Interviewer: The starting design is a nanobody with this sequence: EVQLLESGGGEVQPGGSLRLSCAASGFTISGYFMSWYRQAPGKQREWVSVIRTPPQTLYAESVKGRFTISRDNAKNTLYLQMSSLRAEDTAVYYCTSISRSGSLGPGGGDYWGQGTLVTVKP

Its target is the cell division protein FtsQ from Hymenobacteraceae: MLTRNGVQPLIGTKKGEIDLKRLEMRIKSHKFVREAQVSRDLEGNINVFIQQNRPIARVLSATKDVYLDEEGNQLPLSQLYTAHVIPVTIDAALTSGTKTFFQDSVGVPYLHLLKFIEKDPFWGAQLAHMHIDGKGKVSFLTQVGDQQIEIGKPARFEEKLRKLFIFYREVLPVTGWEKYSRLNVEYKDQIICE

Backbone model:
Amino acid sequence: MLTRNGVQPLIGTKKGEIDLKRLEMRIKSHKFVREAQVSRDLEGNINVFIQQNRPIARVLSATKDVYLDEEGNQLPLSQLYTAHVIPVTIDAALTSGTKTFFQDSVGVPYLHLLKFIEKDPFWGAQLAHMHIDGKGKVSFLTQVGDQQIEIGKPARFEEKLRKLFIFYREVLPVTGWEKYSRLNVEYKDQIICE
Amino acid sequence: EVQLLESGGGEVQPGGSLRLSCAASGFTISGYFMSWYRQAPGKQREWVSVIRTPPQTLYAESVKGRFTISRDNAKNTLYLQMSSLRAEDTAVYYCTSISRSGSLGPGGGDYWGQGTLVTVKP
């Protein structure tokens, strides 16, 4: 609690009652606040509930750079805050320029993939860039090992990434991290290495 | 002061080649993914290519096989070798840097150079 103001009316009004509506509106005006509620309980405590739009990715190839939240909404970039999220590029041939791509039936599977990556401790650290090509196929660049990972379309992405995780754990330590530059896990029961 | 300065644009005949450069100052590109974008007259900006380290490169389908992205970390410079140029490649080309680690540096997607114009005669 560190606020300082020199305005007499603001200090004096604390004796009566804080204007909860004004405070609530000021909080709601913040870019990443989806909802805010300010209330006072029977004991006089002020309770603040804030629901934030949480960025999970940054989309770099659509109309402009925007953050993407966990519901697929586009959020503007901020001069005050940079979110630490995976960059995503999309081939211009795939999008129709719509802001709702990640909310439409075509784009929702990619949103699910991005949400999985954001929450997964290993893949969230290892996958450093996501690209969706004109055919809807997904490629990644990696943080460690200098690989390009190709998974095809996002269908069954958990299975594909689990298979690749086993490869990272059991094969790459033996063969060397630099042996392969391209790893394709699109097809059942195999990993194509080049 | 952070700057990305593109150069190497110009007029070229269809089928011709150009090499674009992007010189960075005020930060070291070695820790960043580097990318090229382009904007044709009257169109929205579109992504062209990204590189972290060779061979970690990705290309837009429209340029794959014709453009090669590269970098020289010692010279702090990003390159785009363009060949088999077509009229639809006419655009202002921009470079930028991308950081996944959350650096608040100039490459967080908010900093762009002035661009360099490439014109492929129809």

How does the nanobody sit?

Designer: These structures and binding effects are model predictions, and experiments might show otherwise. Numbering runs sequentially along each chain, without an antibody scheme. The binder's CDR2 loop lies along target Leu141 to Gln148, with Arg52, Thr53 and Gln56 making hydrogen bonds. Its Phe33, Trp47, Val50 and Leu58 cover the area around target His129 and His131, while Ile98 in CDR3 rests on target Leu60 and Pro87.

Interviewer: Binder Ser99 grazes target Arg58. Is Ser99 to Arg better, worse or the same for binding?

Designer: Worse, by prediction. The mutant has no reliable placement, so repulsion from target Arg58 is only a guess.

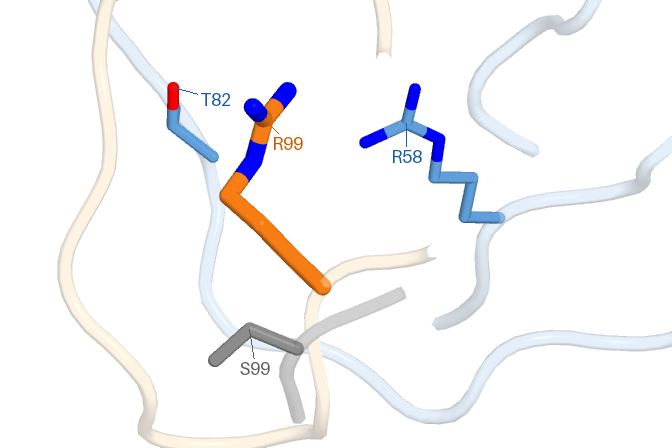
Ser99 to Arg near target Arg58 and Thr82, with the old side chain gray, the new one orange and target residues blue. In every panel, a dashed line is a polar contact in that particular model; the description keeps to bonds found in a majority of the models.

Interviewer: Binder Arg100 lies against target Val85 and Ile86 and hydrogen-bonds to the backbone of Gly124 and Leu127. Is Arg100 to Met a gain or a loss?

Designer: Seemingly neither; a predicted wash. Methionine only brushes target Gln143, and binder Phe33 leaves target Leu141. The arginine's contacts apparently count for little.

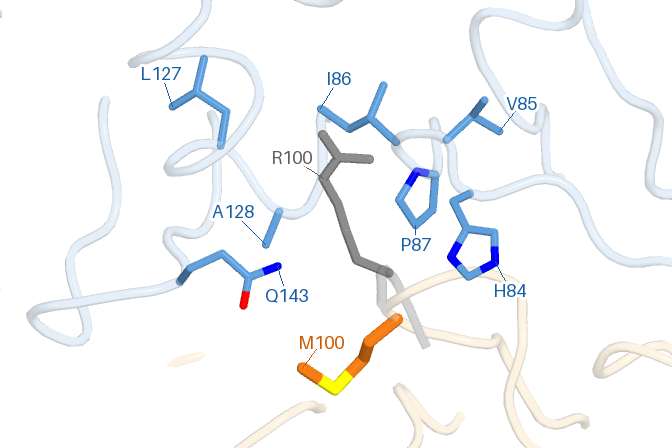
Arg100 to Met near target Val85, Ile86 and Gln143.

Interviewer: Binder Gly108 skims target Arg58. With Gly108 to Asp, does binding drop?

Designer: No, it holds steady in the model. Aspartate only skirts target Leu77, Ser78, Tyr81 and Thr82, probably too loosely to matter.

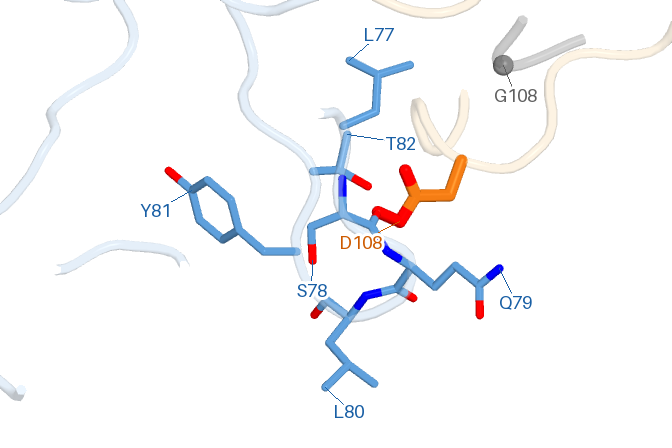
Gly108 to Asp near target Leu77 to Thr82, with the old binder laid onto the new pose.

Interviewer: Binder Thr53 hydrogen-bonds to target Asp146. Would Thr53 to Ser bind any differently?

Designer: Yes, more strongly by prediction, making it the best design so far. Serine hardly reaches Asp146, but binder Gln56 gains contact with target Gln147, and binder Leu104 with target Leu77. Removing the methyl group may let the binder settle differently.

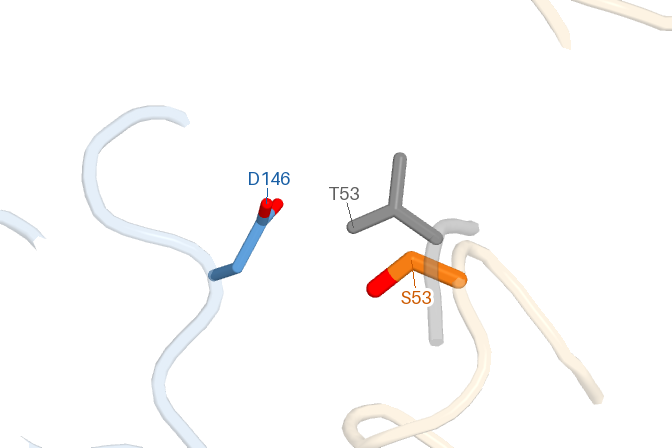
Thr53 to Ser beside target Asp146.

Interviewer: Binder Leu58 rests on target His131 and Leu141. Is Leu58 to Thr a stronger binder than the Ser53 design?

Designer: No, it is predicted to be far weaker, and no dependable pose emerges. Threonine is shorter and more polar, so it probably cannot cover that ring and hydrocarbon surface.

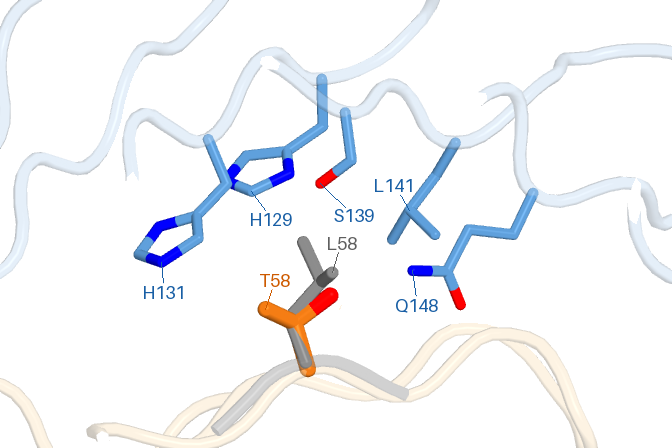
Leu58 to Thr near target His131 and Leu141.

Interviewer: Binder Asp110 just reaches target Leu77. True or false: Asp110 to Pro strengthens binding.

Designer: False; computed binding gets weaker. Proline meets target Asp65, while binder Leu104 loses target Leu77. Its ring may constrain the base of CDR3 unfavorably.

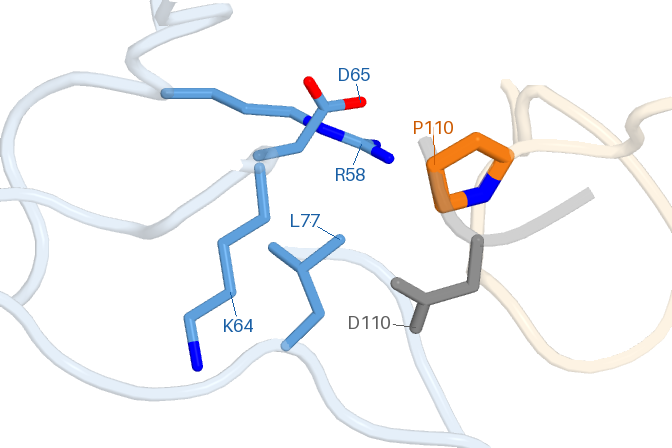
Asp110 to Pro near target Asp65 and Leu77.

Interviewer: Take Leu58 to Ser, Ser101 to Met and Gly102 to Lys together. The leucine covers target His131 and Leu141, and the others lightly touch the stretch around target Val85. Better, worse or the same?

Designer: Far worse in the prediction, with no trustworthy pose. The changes cannot be separated, though a small polar residue at 58 echoes the threonine mutant.

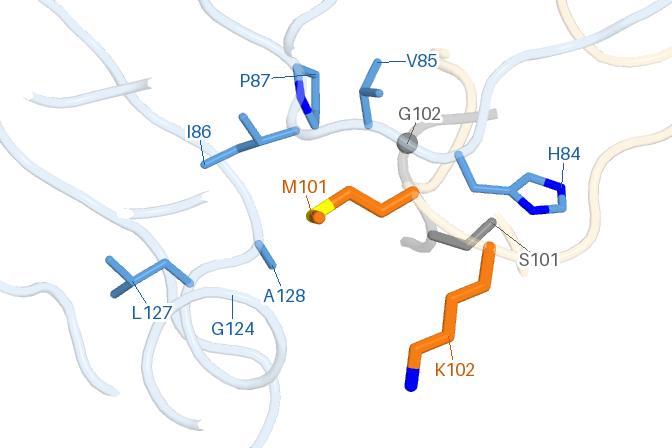
Ser101 to Met and Gly102 to Lys near target His84 to Pro87.

Interviewer: Binder Pro55 sits against target Ser181. Is Pro55 to Arg a gain or a loss?

Designer: Seemingly a large gain in predicted binding, so Arg55 joins Ser53 in the best design so far. Arginine keeps that contact, forms a salt bridge with target Asp146 and hydrogen-bonds to the backbone of target Glu178 and Tyr180. Its own backbone bonds to target Gln148. A long, positive hydrogen-bond donor likely suits this acidic patch, outweighing the lost contact between binder Leu104 and target Leu77.

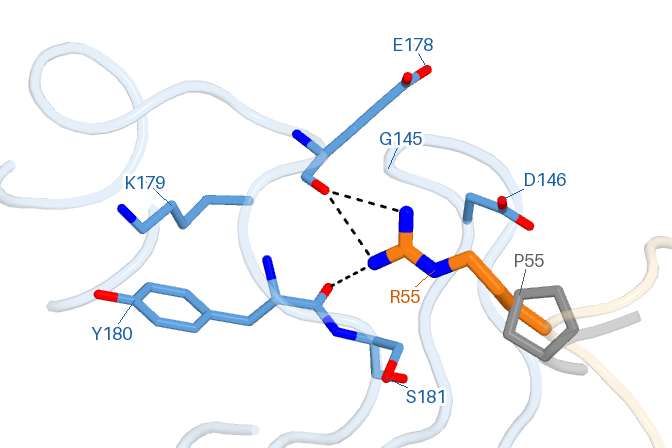
Pro55 to Arg among target Asp146, Glu178, Tyr180 and Ser181.

Interviewer: Binder Arg100 now lies along target Val85 to Pro87 and Ala128, while binder Gly102 and Gly108 graze target His84 and Thr82. With Arg100 to Ser, Gly102 to Lys and Gly108 to Tyr, does binding drop?

Designer: Yes, modelled binding drops. Serine keeps only faint contacts, and lysine and tyrosine merely brush target His84 and Gln79. The loop may give up packing and glycine flexibility for little return.

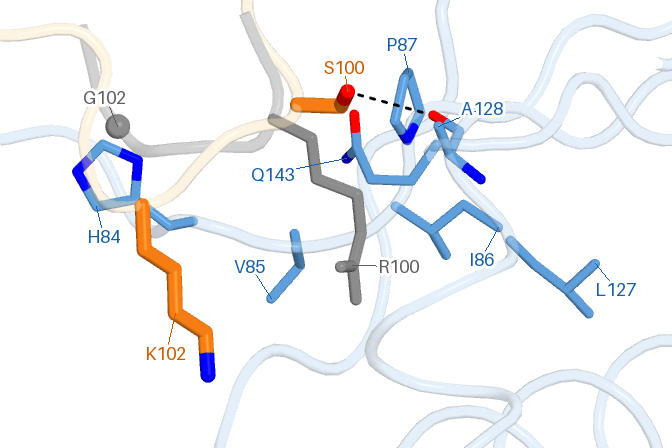
Arg100 to Ser and Gly102 to Lys near target His84, Pro87 and Ala128.

Interviewer: Binder Gln56 nestles against target Leu141, Asp146 and Gln147, hydrogen-bonding to Thr142 and Gln147. Would Gln56 to Ser bind differently, combined with Arg100 to Ser and Gly102 to Glu at those same CDR3 sites?

Designer: Yes, far more weakly by prediction. Ser56 loses the hydrogen bonds, binder Arg52 loses its bonds to the target backbone, and binder Phe33 leaves target His129. New bonds from Ser100 to target Gln143 and Glu102 to target His84 do not compensate. I suspect the disrupted CDR2 network, though no change is isolated.

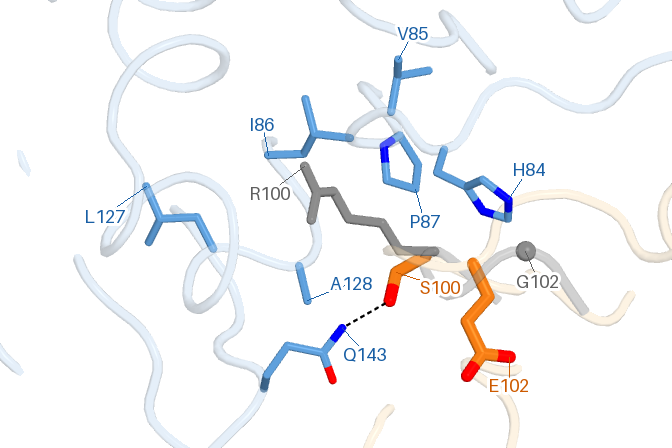
Arg100 to Ser and Gly102 to Glu near target His84, Pro87 and Gln143.

Interviewer: Consider Pro54 to Ala, Arg55 to Thr and Pro106 to Ser. Neither proline has a steady target contact, and the arginine pairs with target Asp146. Is this a stronger binder?

Designer: No, far weaker in the model. Thr55 scarcely reaches Asp146, Ala54 has no steady partner, and Ser106 skims target Ser78 and Gln79. Binder Arg52 trades its bonds to the target backbone for one to the Gln143 side chain. Losing Arg55 is the likeliest cause, given its effect alone.

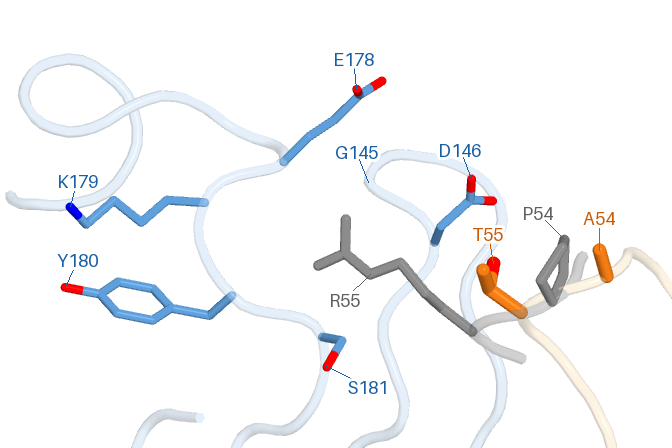
Arg55 to Thr and Pro54 to Ala near target Asp146 and Glu178 to Ser181.

Interviewer: Binder Phe33 covers target Ala128, His129 and Leu141, Ser53 now bonds to target Asp146, and the Thr57 backbone bonds to target Gln148. True or false: Phe33 to Ile, Ser53 to Thr and Thr57 to Ile together strengthen binding.

Designer: True, predicted binding improves, and this becomes the best design so far. Ile33 keeps target Ala128 and His129, Thr53 leans on target Asp146, and Ile57 retains the backbone bond. Binder Glu46 gains target Ala92, and binder Arg52 bonds to target Gln143. No single change earns the credit. Serine beat threonine at 53 earlier, so that preference may depend on context or be outweighed here.

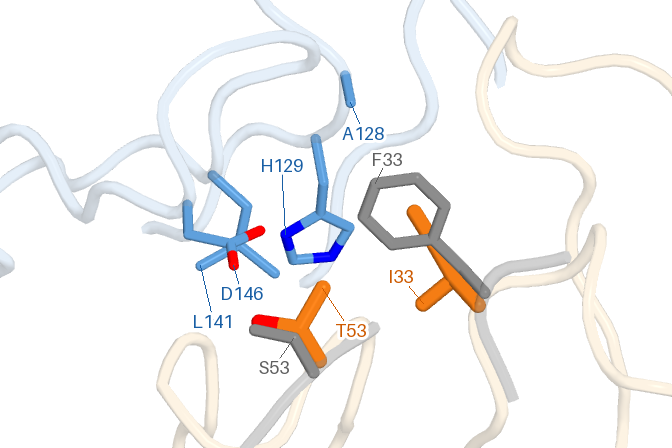
Phe33 to Ile and Ser53 to Thr near target Ala128, His129, Leu141 and Asp146.

Interviewer: Binder Ile57 holds target Gln148 through its backbone. Is Ile57 to Pro better, worse or the same?

Designer: Worse, as computed. Binder positions 57 and 55 both lose their backbone bonds to Gln148. Proline lacks an amide hydrogen and restricts the backbone, which could explain both losses.

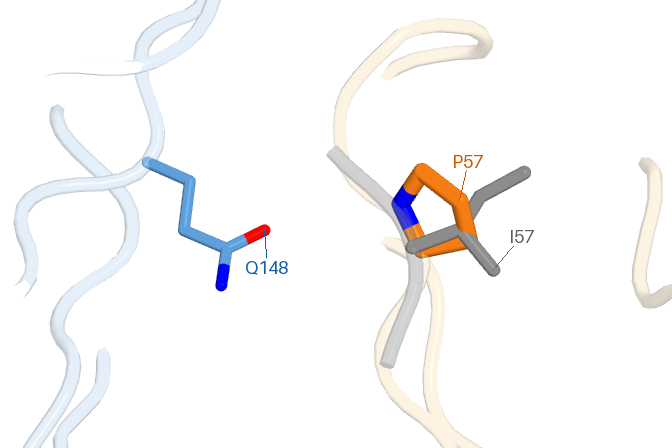
Ile57 to Pro beside target Gln148.

Interviewer: Binder Ile33 contacts target Ala128 and His129, Leu104 grazes target Thr82, and Gly108 has no steady partner. Are Ile33 to Val, Leu104 to Asp and Gly108 to Trp together a gain or a loss?

Designer: Seemingly a loss, by prediction. Tryptophan settles on target Arg58 and Thr82, but valine hardly reaches target His129 and aspartate makes no lasting contact. Thinner packing at 33 may outweigh the added surface.

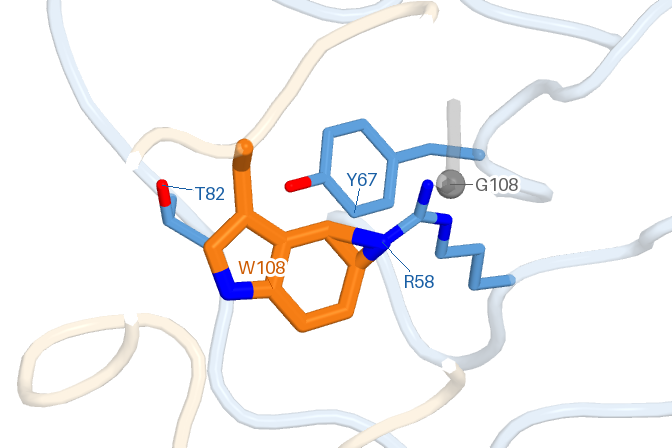
Gly108 to Trp near target Arg58, Tyr67 and Thr82, with the old binder laid onto the new pose.

Interviewer: Binder Gln56 still bonds to target Thr142 and Gln147. With Gln56 to Arg alone, does binding drop?

Designer: Yes, predicted binding drops sharply. Arginine bonds instead to the backbone of target Asp146 and Ser181. Binder Arg55 loses target Asp146 and Gln148, and binder Arg52 loses a bond to target Gln143. The longer, charged side chain probably displaces its neighbors.

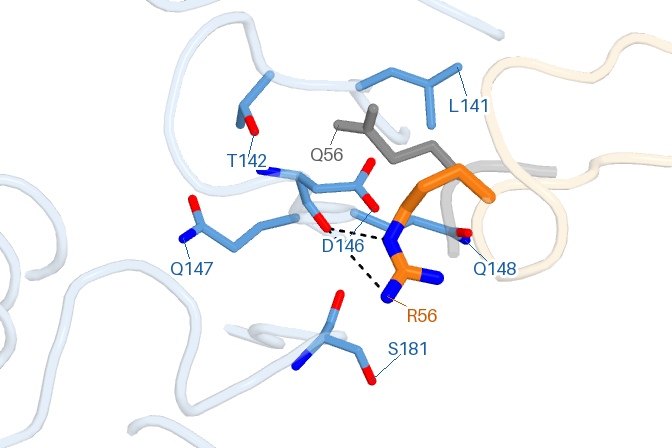
Gln56 to Arg among target Thr142, Asp146, Gln147 and Ser181.

Interviewer: Take Val50 to Lys, Arg100 to His and Leu104 to Tyr. The old contacts are all light: valine with target His129 and Leu141, arginine with Ala128 and Gln143, leucine with Thr82. Would binding differ?

Designer: Yes, it is expected to be far weaker. Lysine presses on target Thr89 and His129, histidine meets target Pro87, and tyrosine makes only glancing contacts. Binder Gln44 and Arg45 lose contacts with target Ala62, and binder Ile33 leaves target Ala128. A buried charge at 50 may pry the framework away, although that change is not isolated.

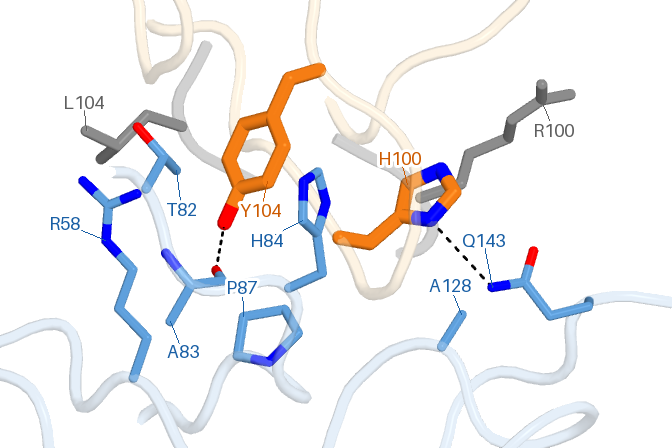
Arg100 to His and Leu104 to Tyr near target Thr82, His84 and Pro87.

Interviewer: With binder Arg100 only skimming target Ala128 and Gln143, is Arg100 to Tyr a stronger binder?

Designer: No, equivalent in the model. The ring lies against target Pro87, Ala128 and Gln143, but extra contact here seems to buy nothing.

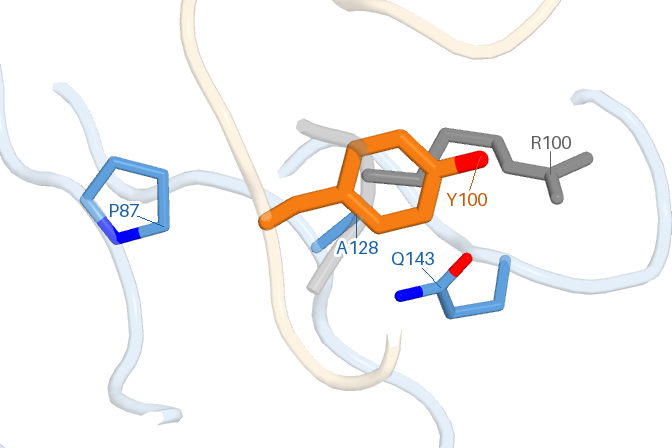
Arg100 to Tyr near target Pro87, Ala128 and Gln143.

Interviewer: Binder Leu58 covers target His131 and Leu141, Ser103 brushes target Thr82, and Gly109 brushes target Arg58 and Leu77. True or false: Leu58 to Met, Ser103 to Arg and Gly109 to Arg together strengthen binding.

Designer: False; predicted binding is essentially unchanged. Methionine keeps leucine's partners and adds target Ser139 and Phe140, suggesting another sizeable hydrophobic residue can serve. Arg103 forms a salt bridge with target Asp65 and Arg109 meets target Gln79, perhaps offset by binder Arg45 losing its backbone bond to target Ala62.

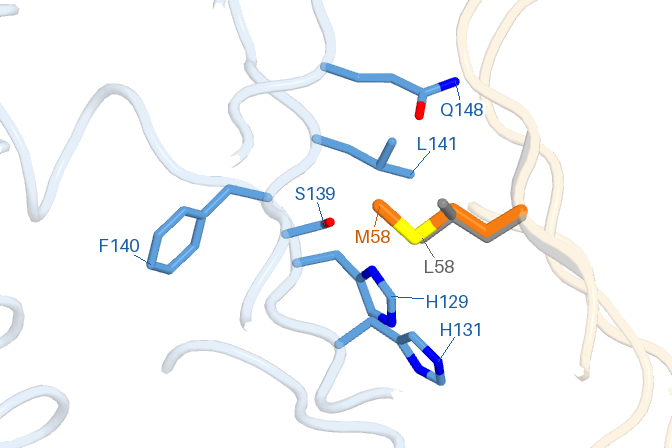
Leu58 to Met near target His131, Ser139, Phe140 and Leu141.

Interviewer: Which design comes out best overall?

Designer: The one carrying Phe33 to Ile, Pro55 to Arg and Thr57 to Ile, with position 53 back at threonine. It is predicted to bind far better than the start, with a confidently modelled interface. Its sequence is: EVQLLESGGGEVQPGGSLRLSCAASGFTISGYIMSWYRQAPGKQREWVSVIRTPRQILYAESVKGRFTISRDNAKNTLYLQMSSLRAEDTAVYYCTSISRSGSLGPGGGDYWGQGTLVTVKP

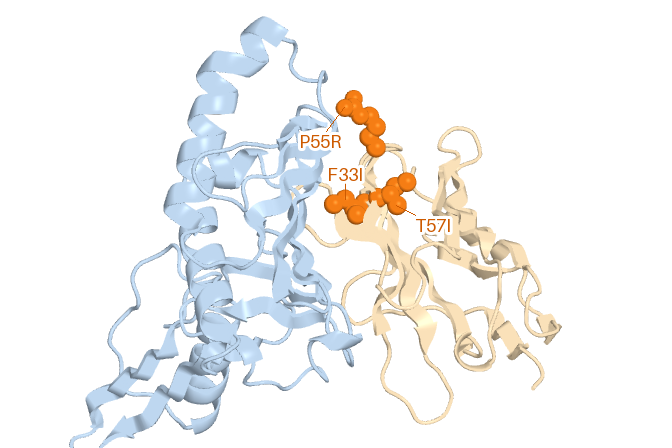
The whole final complex, target pale blue and binder pale orange, with side chains that differ from the start as orange spheres.

Interviewer: What does this target want from a binder?

Designer: The predictions favor an interface led by CDR2: arginine at 55 beside target Asp146, glutamine at 56 bonding to target Thr142 and Gln147, Arg52 holding target Thr142 and Gln143, and a backbone at 57 free to bond to target Gln148. They also favor hydrophobic cover around target His129, His131 and Leu141, from binder Ile33, Trp47 and leucine or methionine at 58, with the framework resting on target Ala62.

They disfavor small polar residues at 58, arginine at 56 or 99, proline at 57 or 110 and, less certainly, small residues at 55 or 56 and lysine at 50. In CDR3, Ile98 stays on target Leu60 and Pro87 and position 100 tolerates methionine or tyrosine, but no mutant that alters this loop improves predicted binding.